# Side-chain edits in a minibinder against MraZ

The target was the transcriptional regulator MraZ from Herpetosiphon.

Target sequence: MFLGEYEHTVDEKGRLAIPAKFRAGLAEGLVLTRGFDQNLLLYPMPVWRELAARINALPITQPSARNLRRLMFAGASDLGLDKQGRIVLPPNLRQYATITNQAVVTGMDSFIEIWSAERWQTVLDSFADEAPALAEHVSAFGI

Starting binder sequence: MKEHYTKAELEAFIDELITLALRLMKNPDRRKGRAGWDILQSYLMFGKDDEAPYYIEQLKAAA

Modelled complex:
């Protein structure tokens, strides 16, 4: 269970500290891949193994299955935490996500997202723009 | 929905599901592209093979 957002520095070697609260869930390793929003997706190794097993069960003769393999596997890197709870961001993923010296690590319950600090601020600003409509919608549910 | 699907029927549904999702992800409307990704990721992480027709319905509705 990964909850919350944490802003951490990325050093000149591309090392990013993973929040201490998240480290137990990553003890078996992790897979880092491209996200849809020019962010990164970080899957705990057990979650990744189940996802990969489902993809691998698809008939390789189906063009859709091959395209899904290219999407999910070709850009993925398996990583581990170092003794200080950090990962080294692969340069191609760091460049894809436009991560320079600050990143936001945010929980998505069963997986994690990593954003540039600048792009994460854009996400937060979009919530502010939607706040009146969201408040009305929540009130309709009796919350 | 059919109570049981053959292996061939499930494979065809899953082929359609993935094809529709990958196509929707390329849509120039970012909200539709994001919906394609969200539905695909939900299927891969939480879906069952015999639920593929339900995900196909969601993809068609989002298109």
């Amino acid at each position: 269970m990964f909850l919350g957002e944490y802003e951490h520095t990325v050093d000149e070697k591309g090392r990013l500290a993973i929040p201490a609260k998240f480290r137990a869930g990553l003890a078996e390793g992790l897979v880092l891949t491209r996200g849809f929003d020019q962010n990164l997706l970080l899957y705990p190794m057990p979650v990744w193994r189940e996802l990969a097993a489902r993809i691998n069960a698809l008939p390789i003769t189906q063009p859709s299955a091959r395209n899904l393999r290219r999407l999910m596997f070709a850009g993925a890197s398996d990583l581990g935490l170092d003794k200080q709870g950090r990962i080294v961001l692969p340069p191609n993923l760091r460049q894809y996500a436009t991560i320079t010296n600050q990143a936001v690590v945010t929980g998505m319950d069963s997986f994690i997202e990593i954003w540039s600090a600048e792009r994460w601020q854009t996400v937060l600003d979009s919530f502010a723009d939607e706040a009146p409509a969201l408040a009305e919608h929540v009130s309709a549910f009796g919350i | 929905m059919k109570e049981h699907y053959t292996k061939a029927e499930l494979e065809a549904f899953i082929d359609e599901l993935i094809t529709l999702a990958l196509r929707l992800m390329k849509n120039p409307d970012r909200r539709k592209g994001r919906a394609g990704w969200d539905i695909l990721q939900s299927y891969l992480m939480f879906g069952k093979d015999d639920e593929a027709p339900y995900y196909i319905e969601q993809l068609k509705a989002a298109a």

Every structure and every effect on binding described here was computed rather than measured.

## L44P

The first variant put proline in place of Leu44, in the binder's second helix. The leucine lay against target Leu51, Ile55 and Leu68, and its backbone hydrogen-bonded to target Arg54. Computed binding went down sharply, so the starting design remained the parent sequence, the best so far and the base for the next edit. The variant could not be placed reliably on the target, probably because proline both removed hydrophobic contact and distorted the helix.

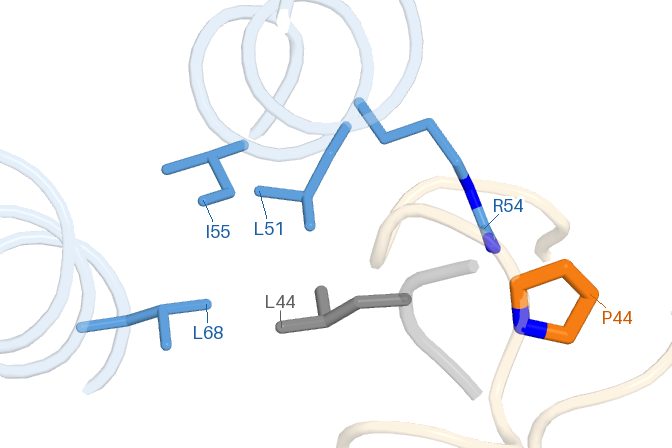
L44P laid onto the parent's pose, with the old side chain in gray, the new one in orange, and target Leu51, Arg54, Ile55 and Leu68 in blue. Dashes in these pictures mark polar contacts in a single prediction; the text goes by what most predictions agree on, which may be fewer bonds.

## E11N

Binder Glu11, in the first helix, rested on target Pro59 and made a backbone hydrogen bond to target Gln62. Changing it to asparagine was predicted to be neutral, and the edit was not kept. Asn11 only grazed those two residues, and contacts with target Phe36 and Phe111 were lost elsewhere, which suggested that none of these was decisive.

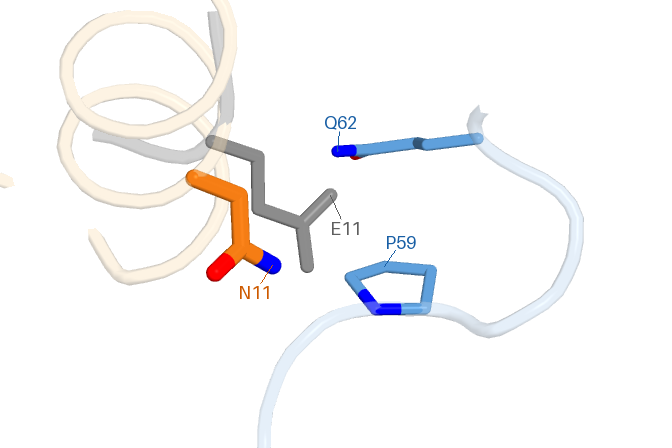
E11N beside target Pro59 and Gln62.

## I18T/L44S

This variant replaced binder Ile18, which touched target Ser64 and Leu68 from the first helix, with threonine, and Leu44, on the target's Leu51, Ile55 and Leu68 patch, with serine. By the model, it was far less likely to bind than the parent sequence. No dependable complex emerged. Small hydroxyl side chains presumably covered this greasy surface poorly, though the two effects could not be separated.

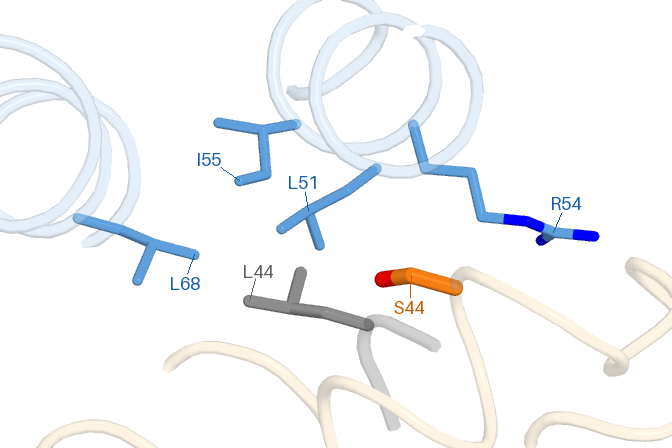
L44S with target Leu51, Arg54, Ile55 and Leu68.

## L22S

Serine replaced binder Leu22, a first-helix residue in light contact with target Ser64, Asn67, Leu68 and Leu71. The variant underperformed in silico. Ser22 held no consistent contact with the target, so the leucine may have helped by shielding the edge of the interface or by steadying its own helix.

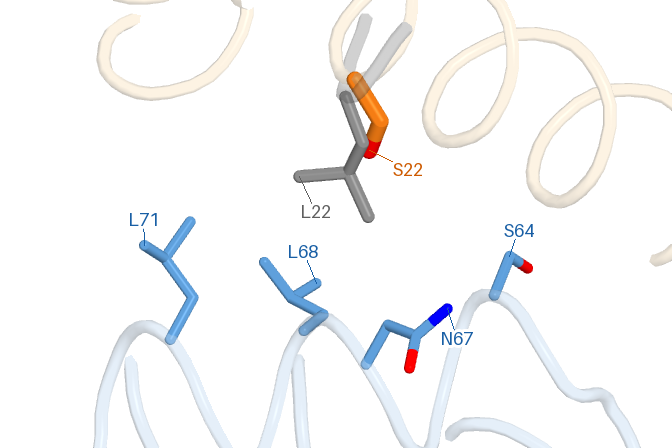
L22S near target Ser64, Asn67, Leu68 and Leu71.

## I14F

Binder Ile14, which leaned on target Leu58 from the first helix, became phenylalanine. Computed binding was essentially unchanged, and the parent sequence stayed as it was. Phe14 met the same leucine, and this target loop seemed to accept either hydrophobic shape.

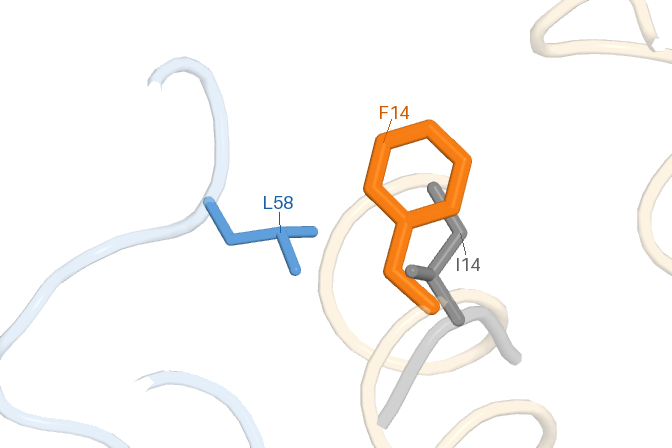
I14F against target Leu58.

## L22Y/L40M

Here binder Leu22 became tyrosine and Leu40, in the second helix, became methionine. Both leucines had brushed target Leu68 and Leu71, and Leu22 also Ser64 and Asn67. The calculation disfavored the pair. Yet Tyr22 settled against target Asn67, Met40 against target Leu68, and binder Trp37 gained target Leu71. These added contacts did not explain the result.

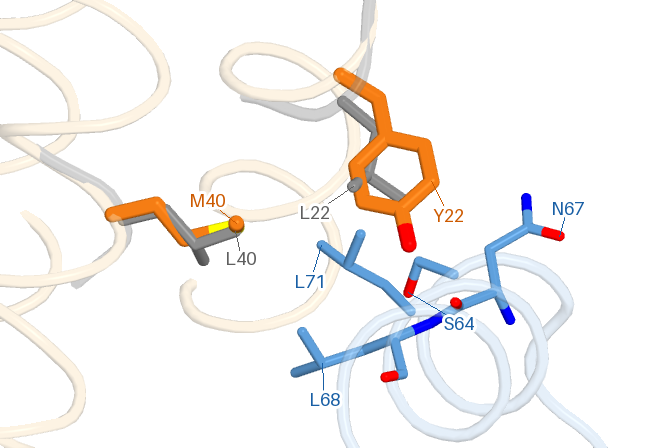
L22Y/L40M with target Ser64, Asn67, Leu68 and Leu71.

## L22H

Histidine was next tried in place of binder Leu22, with its loose contacts to target Ser64, Asn67, Leu68 and Leu71. The edit was predicted to be deleterious. His22 made firmer contact with target Asn67 and Leu68, but partly burying a polar ring may have cost more than it returned. Together with the serine and tyrosine variants, this pointed to a preference for an aliphatic side chain.

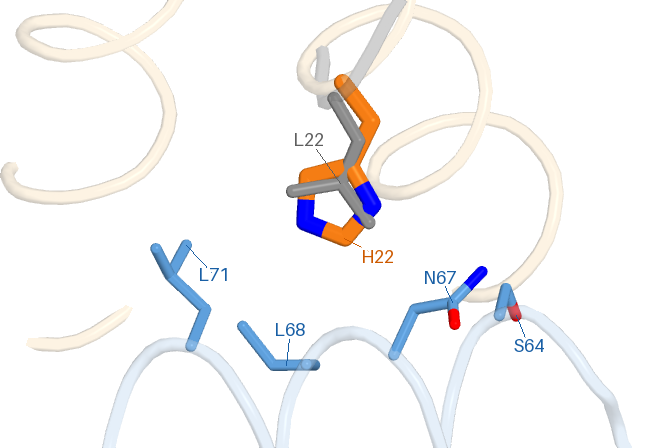
L22H among target Ser64, Asn67, Leu68 and Leu71.

## Y43W

The binder's Tyr43, in the second helix, lay along target Arg54 and hydrogen-bonded to it through the backbone. With tryptophan there, the variant outperformed the parent sequence in silico and took its place. Trp43 also lay against that arginine, and its broader ring plausibly offered more surface and a better cation–π partner.

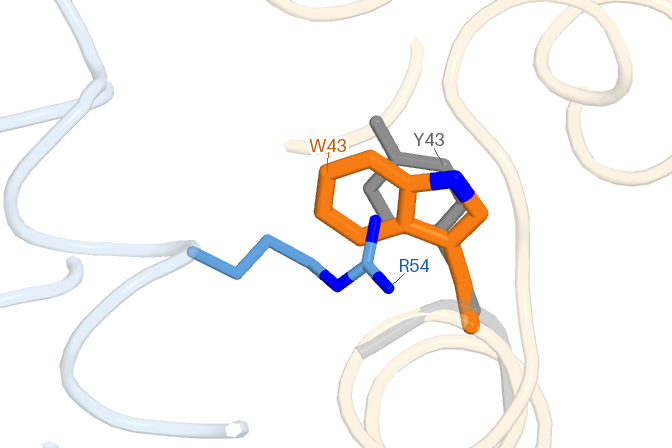
Y43W next to target Arg54.

## L40F

In the new parent sequence, binder Leu40 sat against target Leu68. Phenylalanine at this position was strongly disfavored by the calculation. Phe40 still reached that leucine and binder Met45 gained target Leu51, but binder Met25, Arg34 and Trp37 lost packing with target Leu71, Asp37 and Met72, respectively. The bulky ring may have pushed its neighbors out of position.

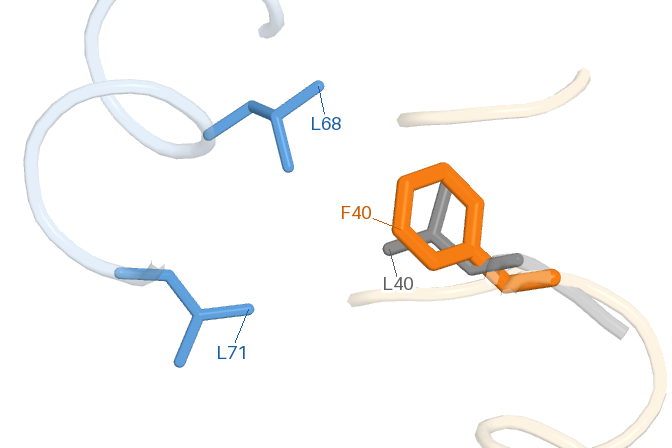
L40F with target Leu68 and Leu71.

## R30F

Binder Arg30, in the second helix, formed a salt bridge with target Asp37 and was changed to phenylalanine. Computed binding went down steeply. Phe30 scarcely reached the aspartate, and although binder Ile18 gained target Leu58, other contacts with target Phe36, Tyr43 and Met72 were lost. Removing a positive charge beside the acidic loop residue probably loosened the wider fit.

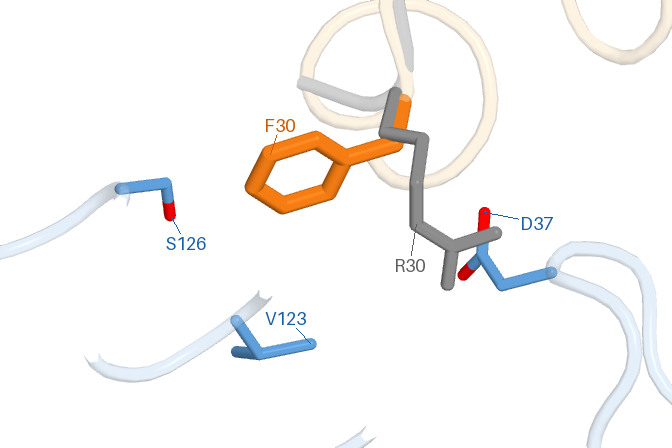
R30F, with the old binder laid onto the new pose, and target Asp37, Val123 and Ser126.

## Q41M

Methionine replaced binder Gln41, a second-helix residue that hydrogen-bonded to the target's Tyr43 and touched its Phe111. The edit was predicted to be beneficial and was carried forward with Y43W. Met41 lay against target Met72, which binder Trp37 and Leu44 no longer contacted, and Leu44 also left target Ile55. A flexible nonpolar chain apparently suited this largely hydrophobic surface better than an amide did.

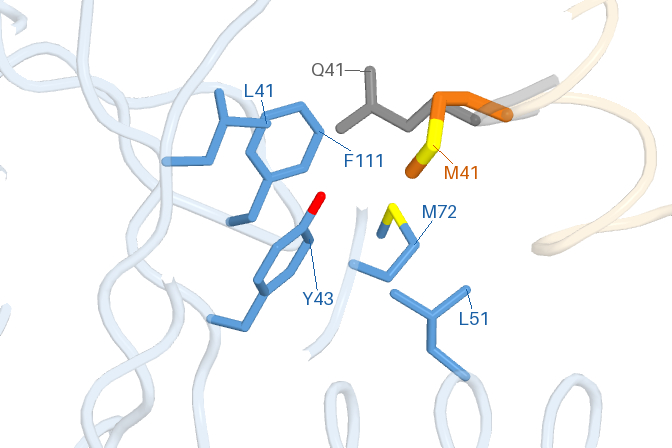
Q41M with target Leu41, Tyr43, Leu51, Met72 and Phe111.

## I18T/G33L

Binder Ile18, on target Ser64 and Leu68, became threonine, while Gly33, just within reach of target Phe36 from the second helix, became leucine. The model made this variant much less likely to bind. Thr18 hydrogen-bonded to target Ser64 but gave up Leu68, and Leu33 met target Phe36. Binder Leu22 and Trp37 gained target Ser64 and Met72, respectively. Either lost hydrophobic cover at position 18 or crowding at 33 could have outweighed those gains.

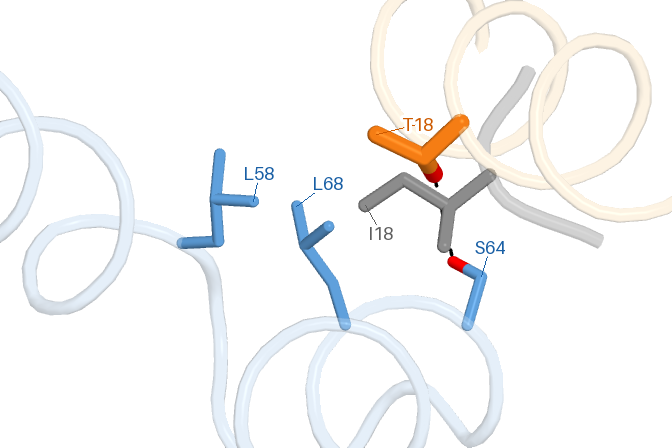
I18T near target Leu58, Ser64 and Leu68.

## I14F/F46Y

Phenylalanine replaced binder Ile14, by now only skimming target Leu58, and tyrosine replaced Phe46, a second-helix residue with no lasting target contact. Computed binding went up, and both edits entered the parent sequence. Phe14 and binder Ile18 now pressed on target Leu58, while binder Trp37 and Leu44 regained target Met72 and Ile55. Tyr46 stayed off the interface. Since I14F alone had been neutral in an earlier background, the gain could have come from Tyr46, the combination or the changed surroundings.

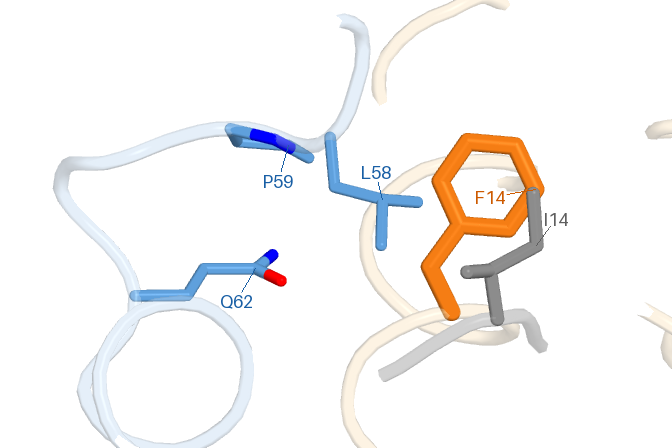
I14F beside target Leu58, Pro59 and Gln62.

## D15L/G33N

Binder Asp15, in the first helix, touched target Gln62 and hydrogen-bonded to target Ser64. It became leucine, and binder Gly33, at the edge of target Phe36, became asparagine. The pair underperformed badly in silico. Leu15 spread over target Leu58, Pro59 and Gln62, Asn33 contacted target Phe36, and binder Thr19 took over the bond to Ser64. However, binder Glu11 lost its hydrogen bond and Leu44 lost target Ile55 and Leu68. Either edit may have shifted the binder off that patch.

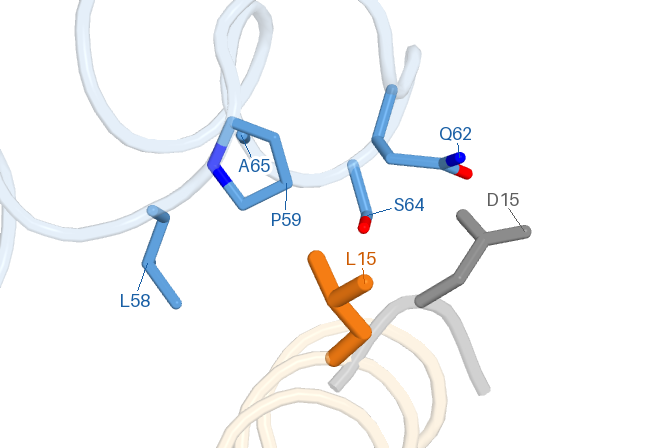
D15L with target Leu58, Pro59, Gln62, Ser64 and Ala65.

## W43D

Aspartate replaced binder Trp43, which covered target Arg54 and Leu58 and made a backbone hydrogen bond to the arginine. This was predicted to be highly deleterious. Asp43 kept the backbone bond and added a salt bridge to target Arg54, but the ring's packing was gone, and binder Met25 lost target Phe36. A probably exposed ion pair seemed a poor substitute for aromatic surface, consistent with tryptophan's advantage over tyrosine.

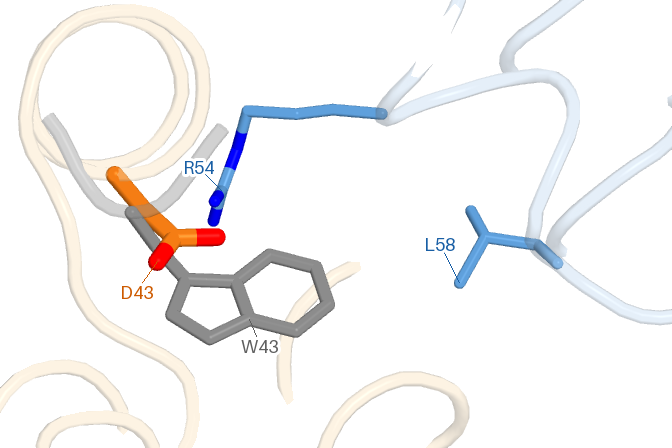
W43D alongside target Arg54 and Leu58.

## F14M/L44Q

Binder Phe14, on target Leu58, became methionine, and Leu44, on target Leu51, Ile55 and Leu68, became glutamine. The calculation disfavored the variant by a wide margin. Met14 kept its contact, whereas Gln44 retained target Ile55, Leu68 and the backbone bond to Arg54 but lost Leu51. Binder Trp37 traded target Met72 for Leu71, and binder Asp49 lost a salt bridge to target Arg54. An amide in the hydrophobic patch was the likelier cause, although it was not tested alone.

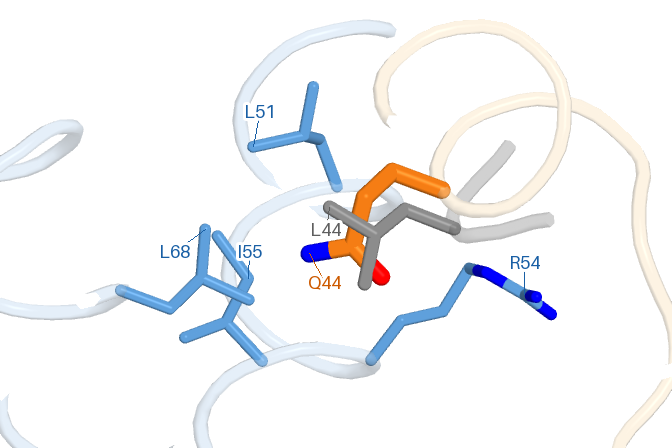
L44Q among target Leu51, Arg54, Ile55 and Leu68.

## L22Y/L44R

Tyrosine replaced binder Leu22, now against target Asn67, and arginine replaced Leu44 on target Leu51, Ile55 and Leu68. Computed binding fell far below that of the parent sequence. Tyr22 reached target Asn67 and Leu71. Arg44 touched target Arg54 and Ile55 and bonded to the former's backbone, but left both leucines, and binder Asp49 again lost its salt bridge. A positive charge beside a target arginine and a nonpolar patch was probably costly, though the tyrosine may have contributed.

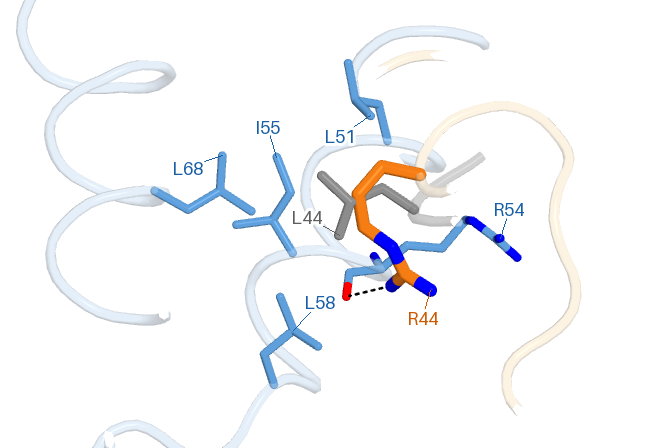
L44R with target Leu51, Arg54, Ile55, Leu58 and Leu68.

## I14F/Q41M/Y43W/F46Y

The best design carried these four edits and was, by the model, far more likely to bind than the start, with a confidently predicted interface.

Final binder sequence: MKEHYTKAELEAFFDELITLALRLMKNPDRRKGRAGWDILMSWLMYGKDDEAPYYIEQLKAAA

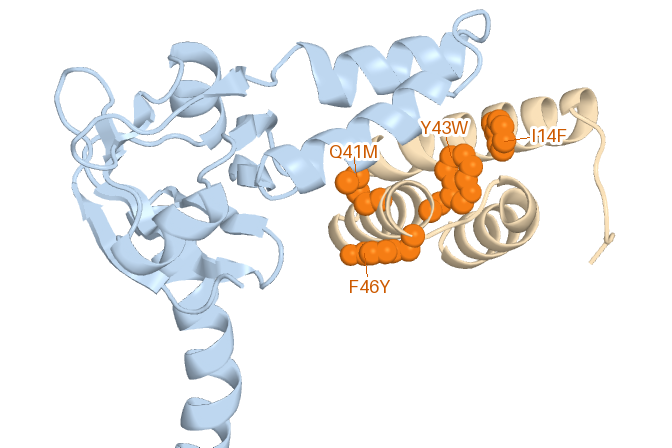
The final complex, with the target in pale blue, the binder in pale orange and the side chains that differ from the start as orange spheres.

The predictions favored a hydrophobic center on the binder's second helix: Leu44 on target Leu51, Ile55 and Leu68, Met41 on target Leu51 and Met72, and a large aromatic at 43 over target Arg54 and Leu58. Binder Trp37, never edited, covered target Phe36, Leu41 and Met72. On the first helix they favored aliphatic residues at 18 and 22 and accepted isoleucine or phenylalanine at 14, the latter favored when it came with Tyr46.

Around that center, the favored binder kept Arg30 and Arg34 near target Phe36 and Asp37, Asp15 bonded to target Ser64, and Asp49 paired with target Arg54. The calculations argued against proline at binder position 44, aspartate at 43, and phenylalanine at 30 or 40. On the evidence of paired edits only, they also disfavored polar residues at 18 or 44, leucine at 15 and replacing Gly33. Extra contacts or a new salt bridge did not by themselves raise predicted binding, particularly when existing hydrophobic packing was lost.